# Fitting an antibody to a helix-and-loop patch on hemerythrin

How does an antibody hold a surface where oily side chains lie among polar groups and exposed backbone? Covering the oily parts releases water, but any polar group buried along the way needs a new hydrogen-bond partner. That is the problem at this site on a hemerythrin from Nautiliaceae. The structures and binding outcomes described here all come from computation, and none has been measured.

Target sequence: MELNQVAFEPMNEVHNREAEILEKLLQAIEHKEPLEEVYEEFVKDVENHFSFEQELMEKYNFFAKMPHKMEHDKILNELYELRNDLNNYEKMEKYFKEHFIPWLHNHIATMDTVTAGFFNMVGATTN

Starting antibody Fv: VH: EVKLLESGPGLVQPSQTLSLTCTVSGFSLTDYIVSWVRQPPGKGLEWIAAIVPNGRSRYNSALKSRLSINRDTSKSQVFLKMNSLQTEDTAIYFCTRIDESMTFDYWGPGTMVTVSS VL: DIQMTQSPPSLSASLGDKVTITCQASQDLLSQVAWYQQKPGKAPRQLIRYASTLMLGTPSRFSGSGSGRDFSFSISNVASEDIASYYCLQSYPGLTFGAGTKLEIK

Structure prediction before any mutation:
Amino acid sequence: MELNQVAFEPMNEVHNREAEILEKLLQAIEHKEPLEEVYEEFVKDVENHFSFEQELMEKYNFFAKMPHKMEHDKILNELYELRNDLNNYEKMEKYFKEHFIPWLHNHIATMDTVTAGFFNMVGATTN
Amino acid sequence: EVKLLESGPGLVQPSQTLSLTCTVSGFSLTDYIVSWVRQPPGKGLEWIAAIVPNGRSRYNSALKSRLSINRDTSKSQVFLKMNSLQTEDTAIYFCTRIDESMTFDYWGPGTMVTVSS
Amino acid sequence: DIQMTQSPPSLSASLGDKVTITCQASQDLLSQVAWYQQKPGKAPRQLIRYASTLMLGTPSRFSGSGSGRDFSFSISNVASEDIASYYCLQSYPGLTFGAGTKLEIK
């Protein structure tokens, strides 16, 4: 899976890691493997991804941090609810292919792009 | 209500230093990026400098060696200095605000600066 | 440095025409392009952000499209109040305007 690159490289690193774990999850769904371990690996990665961005947005007082966080929270809540459906491969496949992946591409192309531009402008660092 | 208002000398001589002030109201300089854009008569728009919420300065690379941007957050003022003025620096200078889309959402009316002997 | 090549430099249109202005970027900008209108003697006004999203108060006859490197701005049903110069702006990263397009009405 290829994701668009943004102007702040640490975000690209986090996005690429998530794409790798998502590919593992999609393979497990397709082959109807037990999902518990790979799903929790994916949810933890998404939590780390969102925490990384949100901590920087707070540290540098990004003026659009609230709408960005709200979109992150919506996705996490959806992922937490799906824990009840780990044996429903049709629902899982539909959610990721028809909702999560399109959301991720759009989120990177809009909110993450402007957030990365801001981090670049303020000279943000990951320390 | 968001407002930006430029003030400056109007007429200056070549080799002198330009000093411009932008006074802002309706927002805090610690929350938004404030920027300068210029436009020579009959020509297009050129971004020249910005100061970001943490006080870091950013400059157009072609002009960087001659520019200095600073602020006084308690007075809601942003200051632009440009050294070694040439006649080609004759332009309207606009103070602008950059919003969450990283584009200019509010503009001052501009102040004309003429560089002439 | 990102270059923005805007064309045409000028347009002459009749009332009711559709006109299109283009900007080509030297690298992929995703959707980080805005379009500005500047009437003579006035400060610029933002019409479009994110390549295609109309700002509040922008008439629906204005539109934008494109992503990546190629962006278009169109005015359908051109009116006399549309006499202005139009500029694209990239904000990914940096802040580079196109050279502008002057629109005149015949």

The prefixes H: and L: mark the antibody's heavy and light chains, each numbered sequentially, and residues without a prefix belong to the target. Each variant is made from the running best, initially the starting antibody, and compared with it.

## H:D31S and L:Y92I

What happens with serine at H:31 in CDR-H1 and isoleucine at L:92 in CDR-L3?

Prediction: Computed binding goes down, and both mutations are dropped. H:Asp31 hydrogen-bonds to Asn61, while L:Tyr92 bonds to the Gln5 backbone and lies against Val6, Ala7 and Thr113. The variant has no reliable modelled pose, so losing either set of contacts could be responsible.

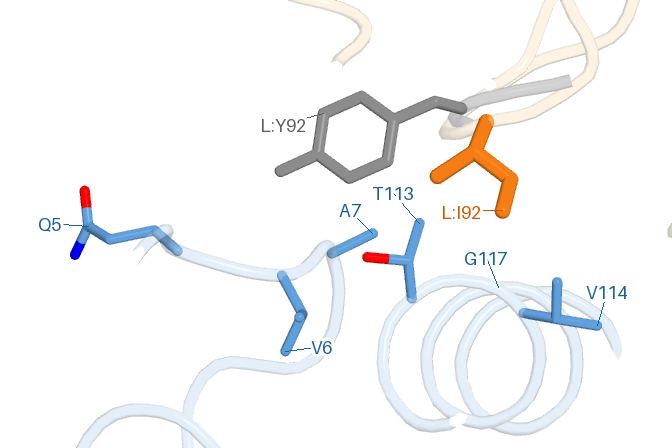
L:Y92I near Gln5, Val6, Ala7 and Thr113, with the old side chain gray, the new one orange and target residues blue. Throughout, dashed lines are the polar contacts of just the one model drawn; the text goes by what most predictions agree on, which may be fewer bonds.

## H:N54L, H:R58S and L:Y50H

How does the antibody respond to leucine and serine in CDR-H2, with histidine in CDR-L2?

Prediction: It is predicted to bind worse, so the starting design stays. H:Asn54 and H:Arg58 hydrogen-bond to the backbone from Asn120 to Val122, and L:Tyr50 touches Val114. Leucine's side chain cannot form such bonds and serine has little reach, which may matter, but the variant's placement is too uncertain to tell.

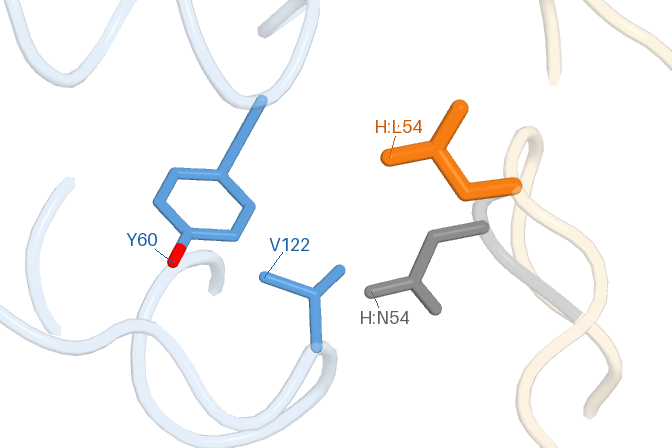
H:N54L beside Tyr60 and Val122.

## L:L30V and L:L95F

What follows from a smaller side chain at L:30 in CDR-L1 and an aromatic one at L:95 in CDR-L3?

Prediction: Predicted affinity is much higher, and this variant becomes the running best. L:Leu95 has no consistent target contact, whereas L:Phe95 reaches Met121, whose flexible, sulfur-bearing side chain suits an aromatic partner. L:Val30 keeps the contact with Asn4 and trades Thr113 for Ala109, while L:Gln32 loosens from Thr113. Covering Met121 is a plausible source of the gain, though neither mutation is tested alone.

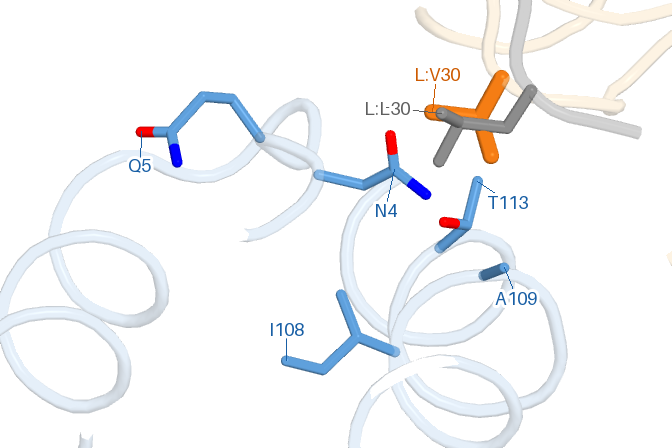
L:L30V among Asn4, Ala109 and Thr113.

## H:R58K

What does exchanging one positive side chain for another do in CDR-H2?

Prediction: Computed binding is about the same, and arginine is kept. Lysine still rests on Met121 but lacks arginine's hydrogen bond to its backbone, and the bond from H:Asp31 to Asn61 also disappears. These bonds seem to add little in this setting.

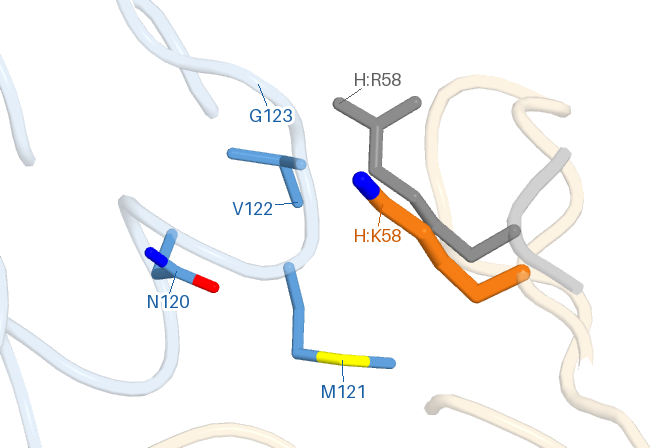
H:R58K alongside Asn120, Met121 and Val122.

## H:V52I, L:Q32F and L:Y50W

What comes of enlarging side chains in CDR-H2, CDR-L1 and CDR-L2 together?

Prediction: Computed binding goes down sharply, and none of the mutations is kept. In the running best, H:Val52 sits against Met121 and Val122, L:Tyr50 meets Val114, and L:Gln32 only grazes Thr113 and Val114. Crowding is possible, especially with two bulky rings near Val114, but no dependable pose emerges to show it.

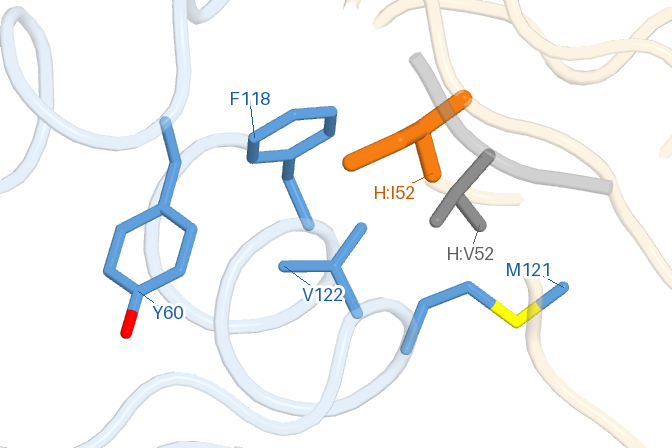
H:V52I near Phe118, Met121 and Val122.

## H:D99F

How does phenylalanine compare with aspartate at H:99 in CDR-H3?

Prediction: The variant is predicted to bind better and becomes the running best. Aspartate only brushes Phe63, while phenylalanine packs against it, and an aromatic ring probably suits that nonpolar neighbour better than a carboxylate does. The surroundings shift too: H:Met102 gains Phe63 and Val114, and L:Gln32 returns to Thr113. Meanwhile, H:Tyr32 and H:Glu100 leave Phe63, and H:Glu100 also leaves Ala64.

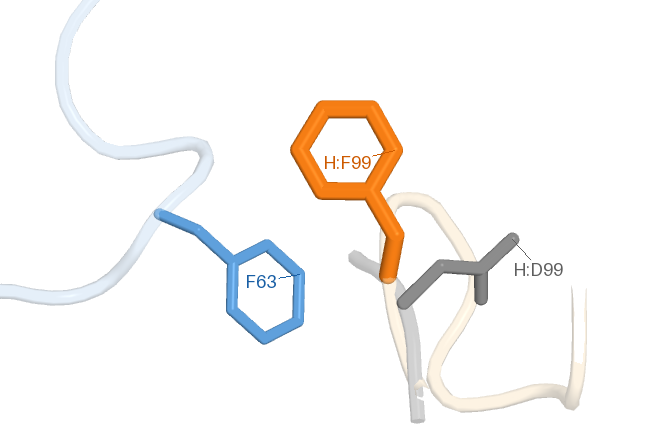
H:D99F next to Phe63.

## H:V52T, L:Y50L and L:P93A

What is the effect of threonine at H:52, leucine at L:50 and alanine at L:93?

Prediction: Predicted affinity is higher, and all three mutations enter the running best. H:Thr52 keeps Val122 but gives up Met121, which H:Met102 now contacts. L:Leu50 covers Thr110 and Val114 just as tyrosine does, and L:Ala93, like proline, hardly meets Ala7 or Asn120. A hydrogen bond also appears from L:Ser31 to the Ala109 backbone. The gain may reflect a subtly different seating, and cannot be assigned to any one mutation.

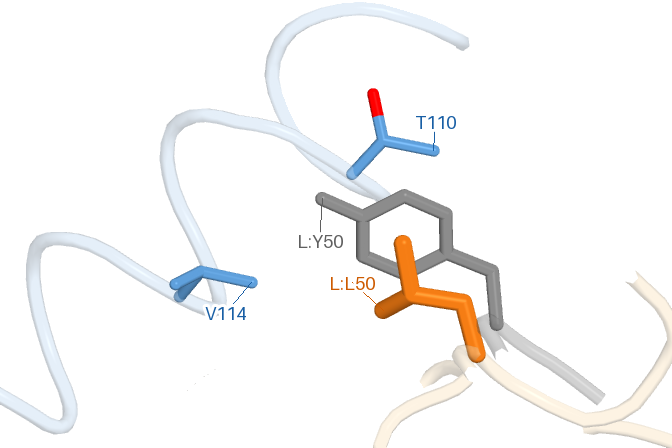
L:Y50L against Thr110 and Val114.

## H:T52V and L:V30G

What if H:52 returns to valine while L:30 becomes glycine?

Prediction: The antibody is predicted to bind worse, and the running best stands. H:Val52 regains Met121 and L:Tyr92 adds packing on Gln5, but L:Gly30 loses Ala109 and makes only glancing contact with Asn4. The neighbouring L:Ser31 loses its bond to Ala109. Glycine may leave CDR-L1 less well supported, although the change at H:52 could also contribute.

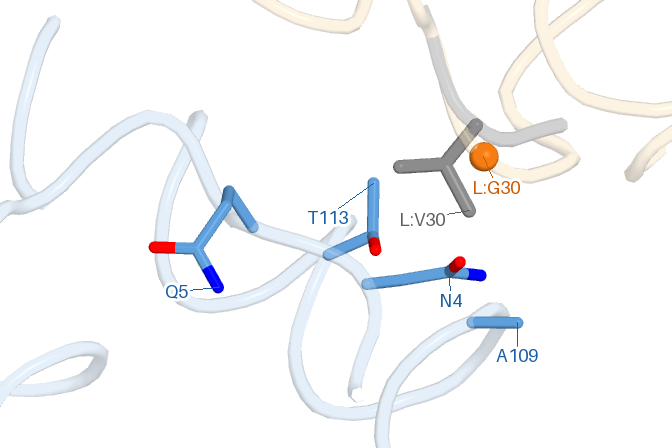
L:V30G near Asn4, Ala109 and Thr113.

## H:I33H and H:S101A

How do histidine in CDR-H1 and alanine in CDR-H3 affect the fit?

Prediction: Computed binding goes down, so neither is retained. H:His33 touches Met121 as well as isoleucine's partner, Phe118, and H:Ala101 stays as peripheral as serine. CDR-H2 gains contacts with Met121 and Val122, but H:Asp31 loses its bond to Asn61 and H:Met102 loses Val114. A polar ring may be a poor match for this oily spot, though the contacts do not settle the cause.

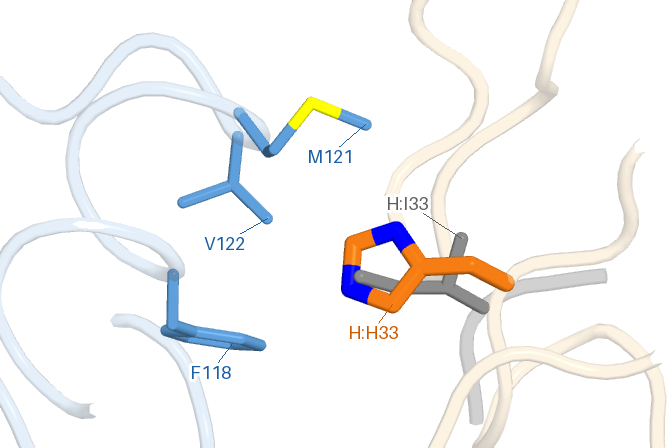
H:I33H by Phe118, Met121 and Val122.

## H:F99W and L:G94M

What do tryptophan at H:99 and methionine at L:94 in CDR-L3 bring?

Prediction: Predicted affinity is essentially unchanged, and the running best is retained. Tryptophan lies on Phe63 as phenylalanine does. L:Met94 packs against Met121, which glycine scarcely reaches, and H:Ile33 joins it. Met121 already has several partners, so further coverage may offer little.

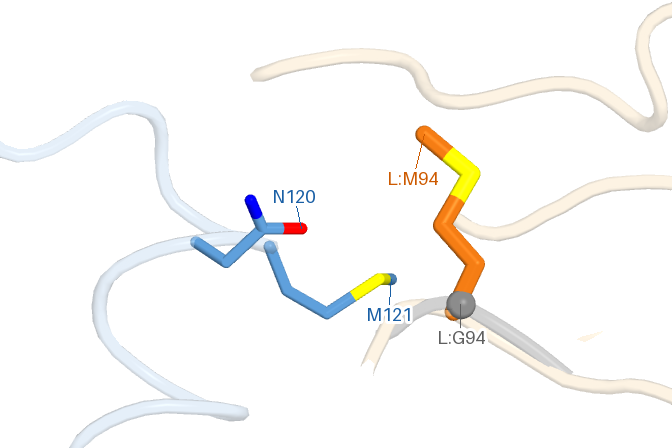
L:G94M beside Asn120 and Met121.

## L:S31T

What difference does an extra methyl group make at L:31 in CDR-L1?

Prediction: Computed binding holds about level, and serine stays. Both residues hydrogen-bond to the Ala109 backbone. Their shared hydroxyl is probably the relevant feature, as the methyl finds no new partner.

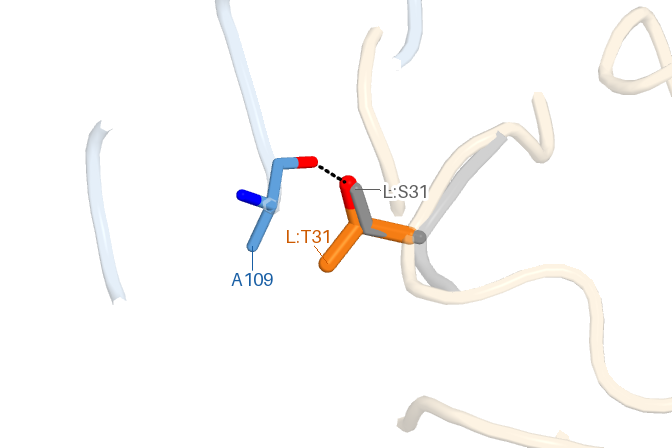
L:S31T next to Ala109.

## L:Y92I

How does isoleucine at L:92 fare as the only mutation?

Prediction: Predicted affinity is far lower, and tyrosine is kept. L:Tyr92 hydrogen-bonds to the backbone of Gln5 and Val6 and packs against Val6 and Ala7. Isoleucine loses all of this and rests on Thr113, while H:Asn54 gains packing on Val122. Holding the target's N-terminal loop appears to need tyrosine's reach and hydrogen bonding.

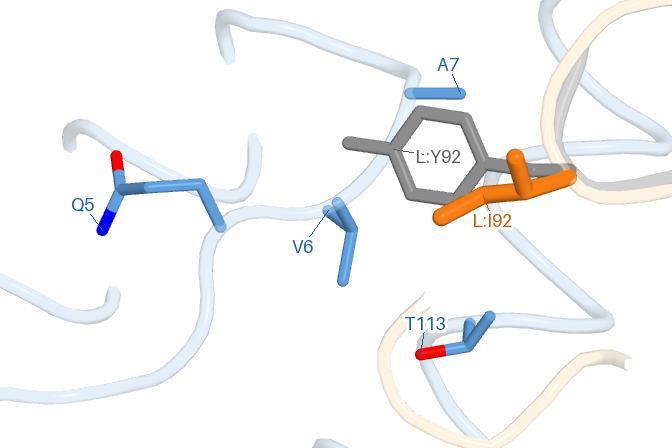
L:Y92I among Gln5, Val6, Ala7 and Thr113.

## H:T52N, H:F99Y and H:M102R

What results from asparagine at H:52, with tyrosine and arginine in CDR-H3?

Prediction: This variant is predicted to bind much worse and is set aside. H:Thr52 ordinarily touches Val122, H:Phe99 touches Phe63, and H:Met102 nestles among Phe63, Val114, Phe118 and Met121. Burying arginine's charge in that cluster would probably be costly, but with three mutations and no trustworthy pose, this remains an inference.

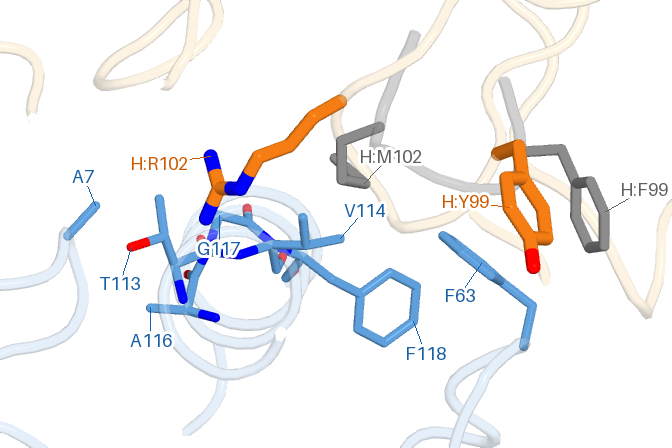
H:M102R and H:F99Y near Phe63, Val114 and Phe118, with the variant laid onto the earlier design's pose.

## H:P53I

What happens when isoleucine replaces the proline in CDR-H2?

Prediction: There is little change in computed binding, so proline remains. Isoleucine keeps the contact with Phe118 and extends to Asn61. Nonpolar contact with Phe118 seems sufficient here, with no evident need for proline's rigidity.

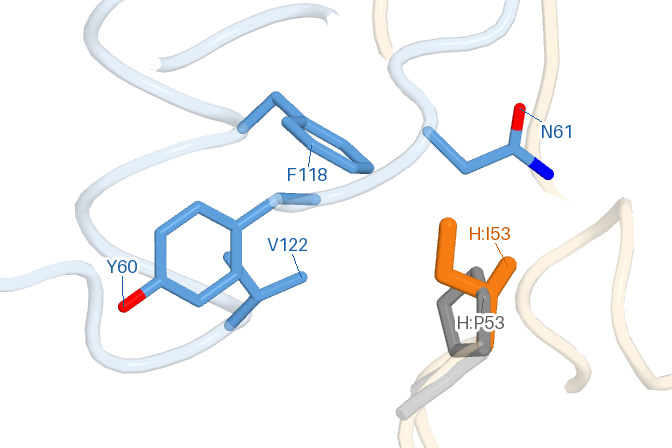
H:P53I near Tyr60, Asn61 and Phe118.

## H:M102S and L:Y92F

How does the design fare with serine at H:102 and phenylalanine at L:92?

Prediction: Predicted affinity is lower, and both mutations are discarded. Serine withdraws from methionine's hydrophobic cluster, leaving only a faint touch on Val114, which L:Gln32 now contacts. L:Phe92 keeps Val6 and Ala7 and adds Thr113, but loses the backbone hydrogen bonds, presumably for want of a hydroxyl. Either loss could explain the decline.

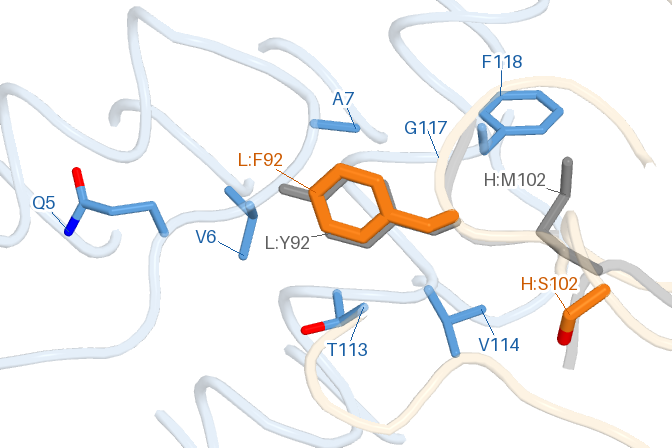
L:Y92F and H:M102S with Gln5, Val6, Ala7, Val114 and Phe118.

## H:P53V and H:F99Y

What do valine at H:53 and tyrosine at H:99 do together?

Prediction: The variant is predicted to bind about as well, leaving the running best in place. Valine takes over proline's contact with Phe118, and tyrosine takes over phenylalanine's with Phe63. This suggests that H:F99Y is not the main cause of the drop seen when it accompanies H:T52N and H:M102R.

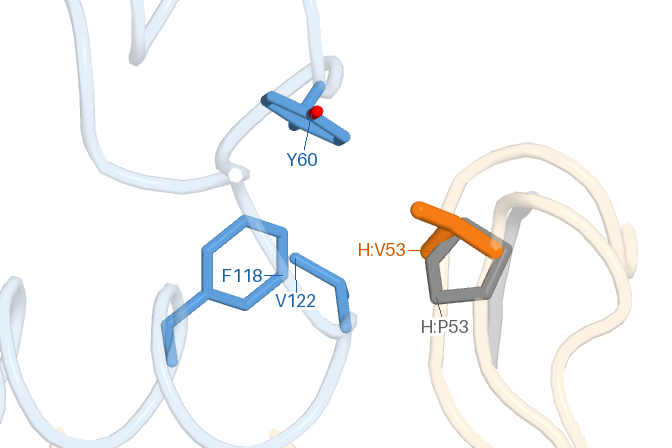
H:P53V by Tyr60, Phe118 and Val122.

## H:R58K, L:Y92T and L:A93E

What is the effect of lysine at H:58, with threonine and glutamate in CDR-L3?

Prediction: Computed binding goes down steeply, and the mutations are not kept. L:Thr92 loses tyrosine's hold on Gln5 and Val6 and only skims Ala7 and Gly117. L:Glu93 finds no stable partner where alanine had slight contact. H:Lys58 stays on Met121 without arginine's backbone bonds, while H:Thr52 and H:Asn54 gain packing on Met121 and Val122, respectively. Given the earlier results for H:R58K and L:Y92I alone, losing the tyrosine is the likeliest cause.

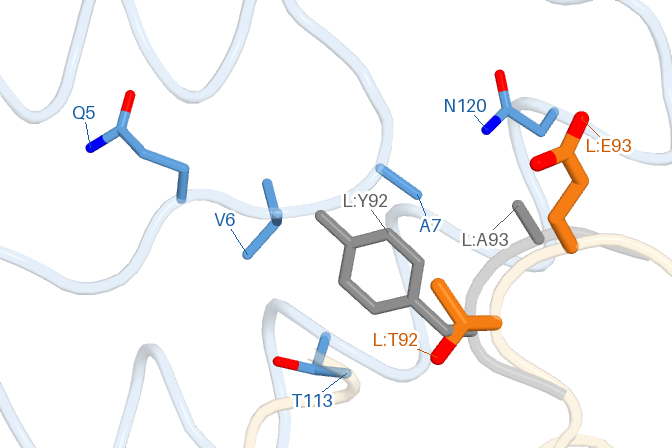
L:Y92T and L:A93E near Gln5, Val6, Ala7 and Asn120.

## The overall best design

The best design carries H:V52T, H:D99F, L:L30V, L:Y50L, L:P93A and L:L95F. It is predicted to bind far better than the starting antibody, and its interface is modelled with confidence.

Final sequence: VH: EVKLLESGPGLVQPSQTLSLTCTVSGFSLTDYIVSWVRQPPGKGLEWIAAITPNGRSRYNSALKSRLSINRDTSKSQVFLKMNSLQTEDTAIYFCTRIFESMTFDYWGPGTMVTVSS VL: DIQMTQSPPSLSASLGDKVTITCQASQDLVSQVAWYQQKPGKAPRQLIRLASTLMLGTPSRFSGSGSGRDFSFSISNVASEDIASYYCLQSYAGFTFGAGTKLEIK

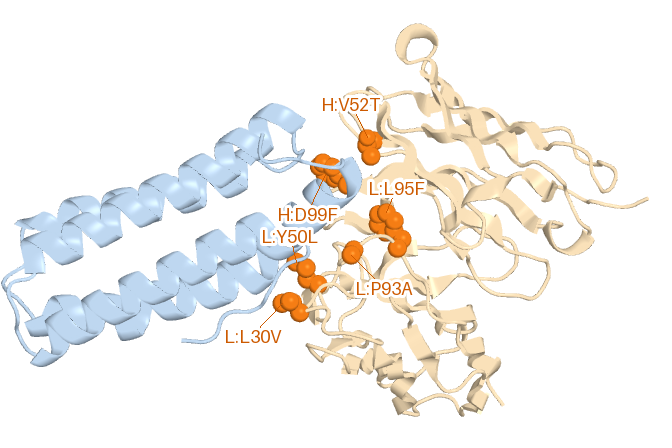
The whole final complex, with the target pale blue, the binder pale orange and side chains that differ from the start as orange spheres.

## What does this target want from a binder?

The predictions favor nonpolar coverage of Phe63, Val114, Phe118 and Met121. Methionine at H:102 spans this cluster, supported by an aromatic ring at H:99, where phenylalanine, tyrosine and tryptophan appear comparable. L:Phe95 on Met121 and L:Val30 on Asn4 and Ala109 are favored as a pair. H:Ile33 and a modest nonpolar residue at H:53 cover Phe118, while H:Thr52 meets Val122 and L:Leu50 meets Thr110 and Val114.

Around that core, the models favor hydrogen bonds to the target's backbone, above all from tyrosine at L:92 to Gln5 and Val6. Serine or threonine at L:31 serves Ala109. H:Asn54 and H:Arg58 bond along Asn120 to Val122, although lysine is tolerated at H:58.

The clearest thing to avoid is replacing L:Tyr92. On the weaker evidence of combined mutations, the predictions also disfavor a charged or small polar residue at H:102, glycine at L:30, histidine at H:33, and enlarging H:52, L:32 and L:50 together.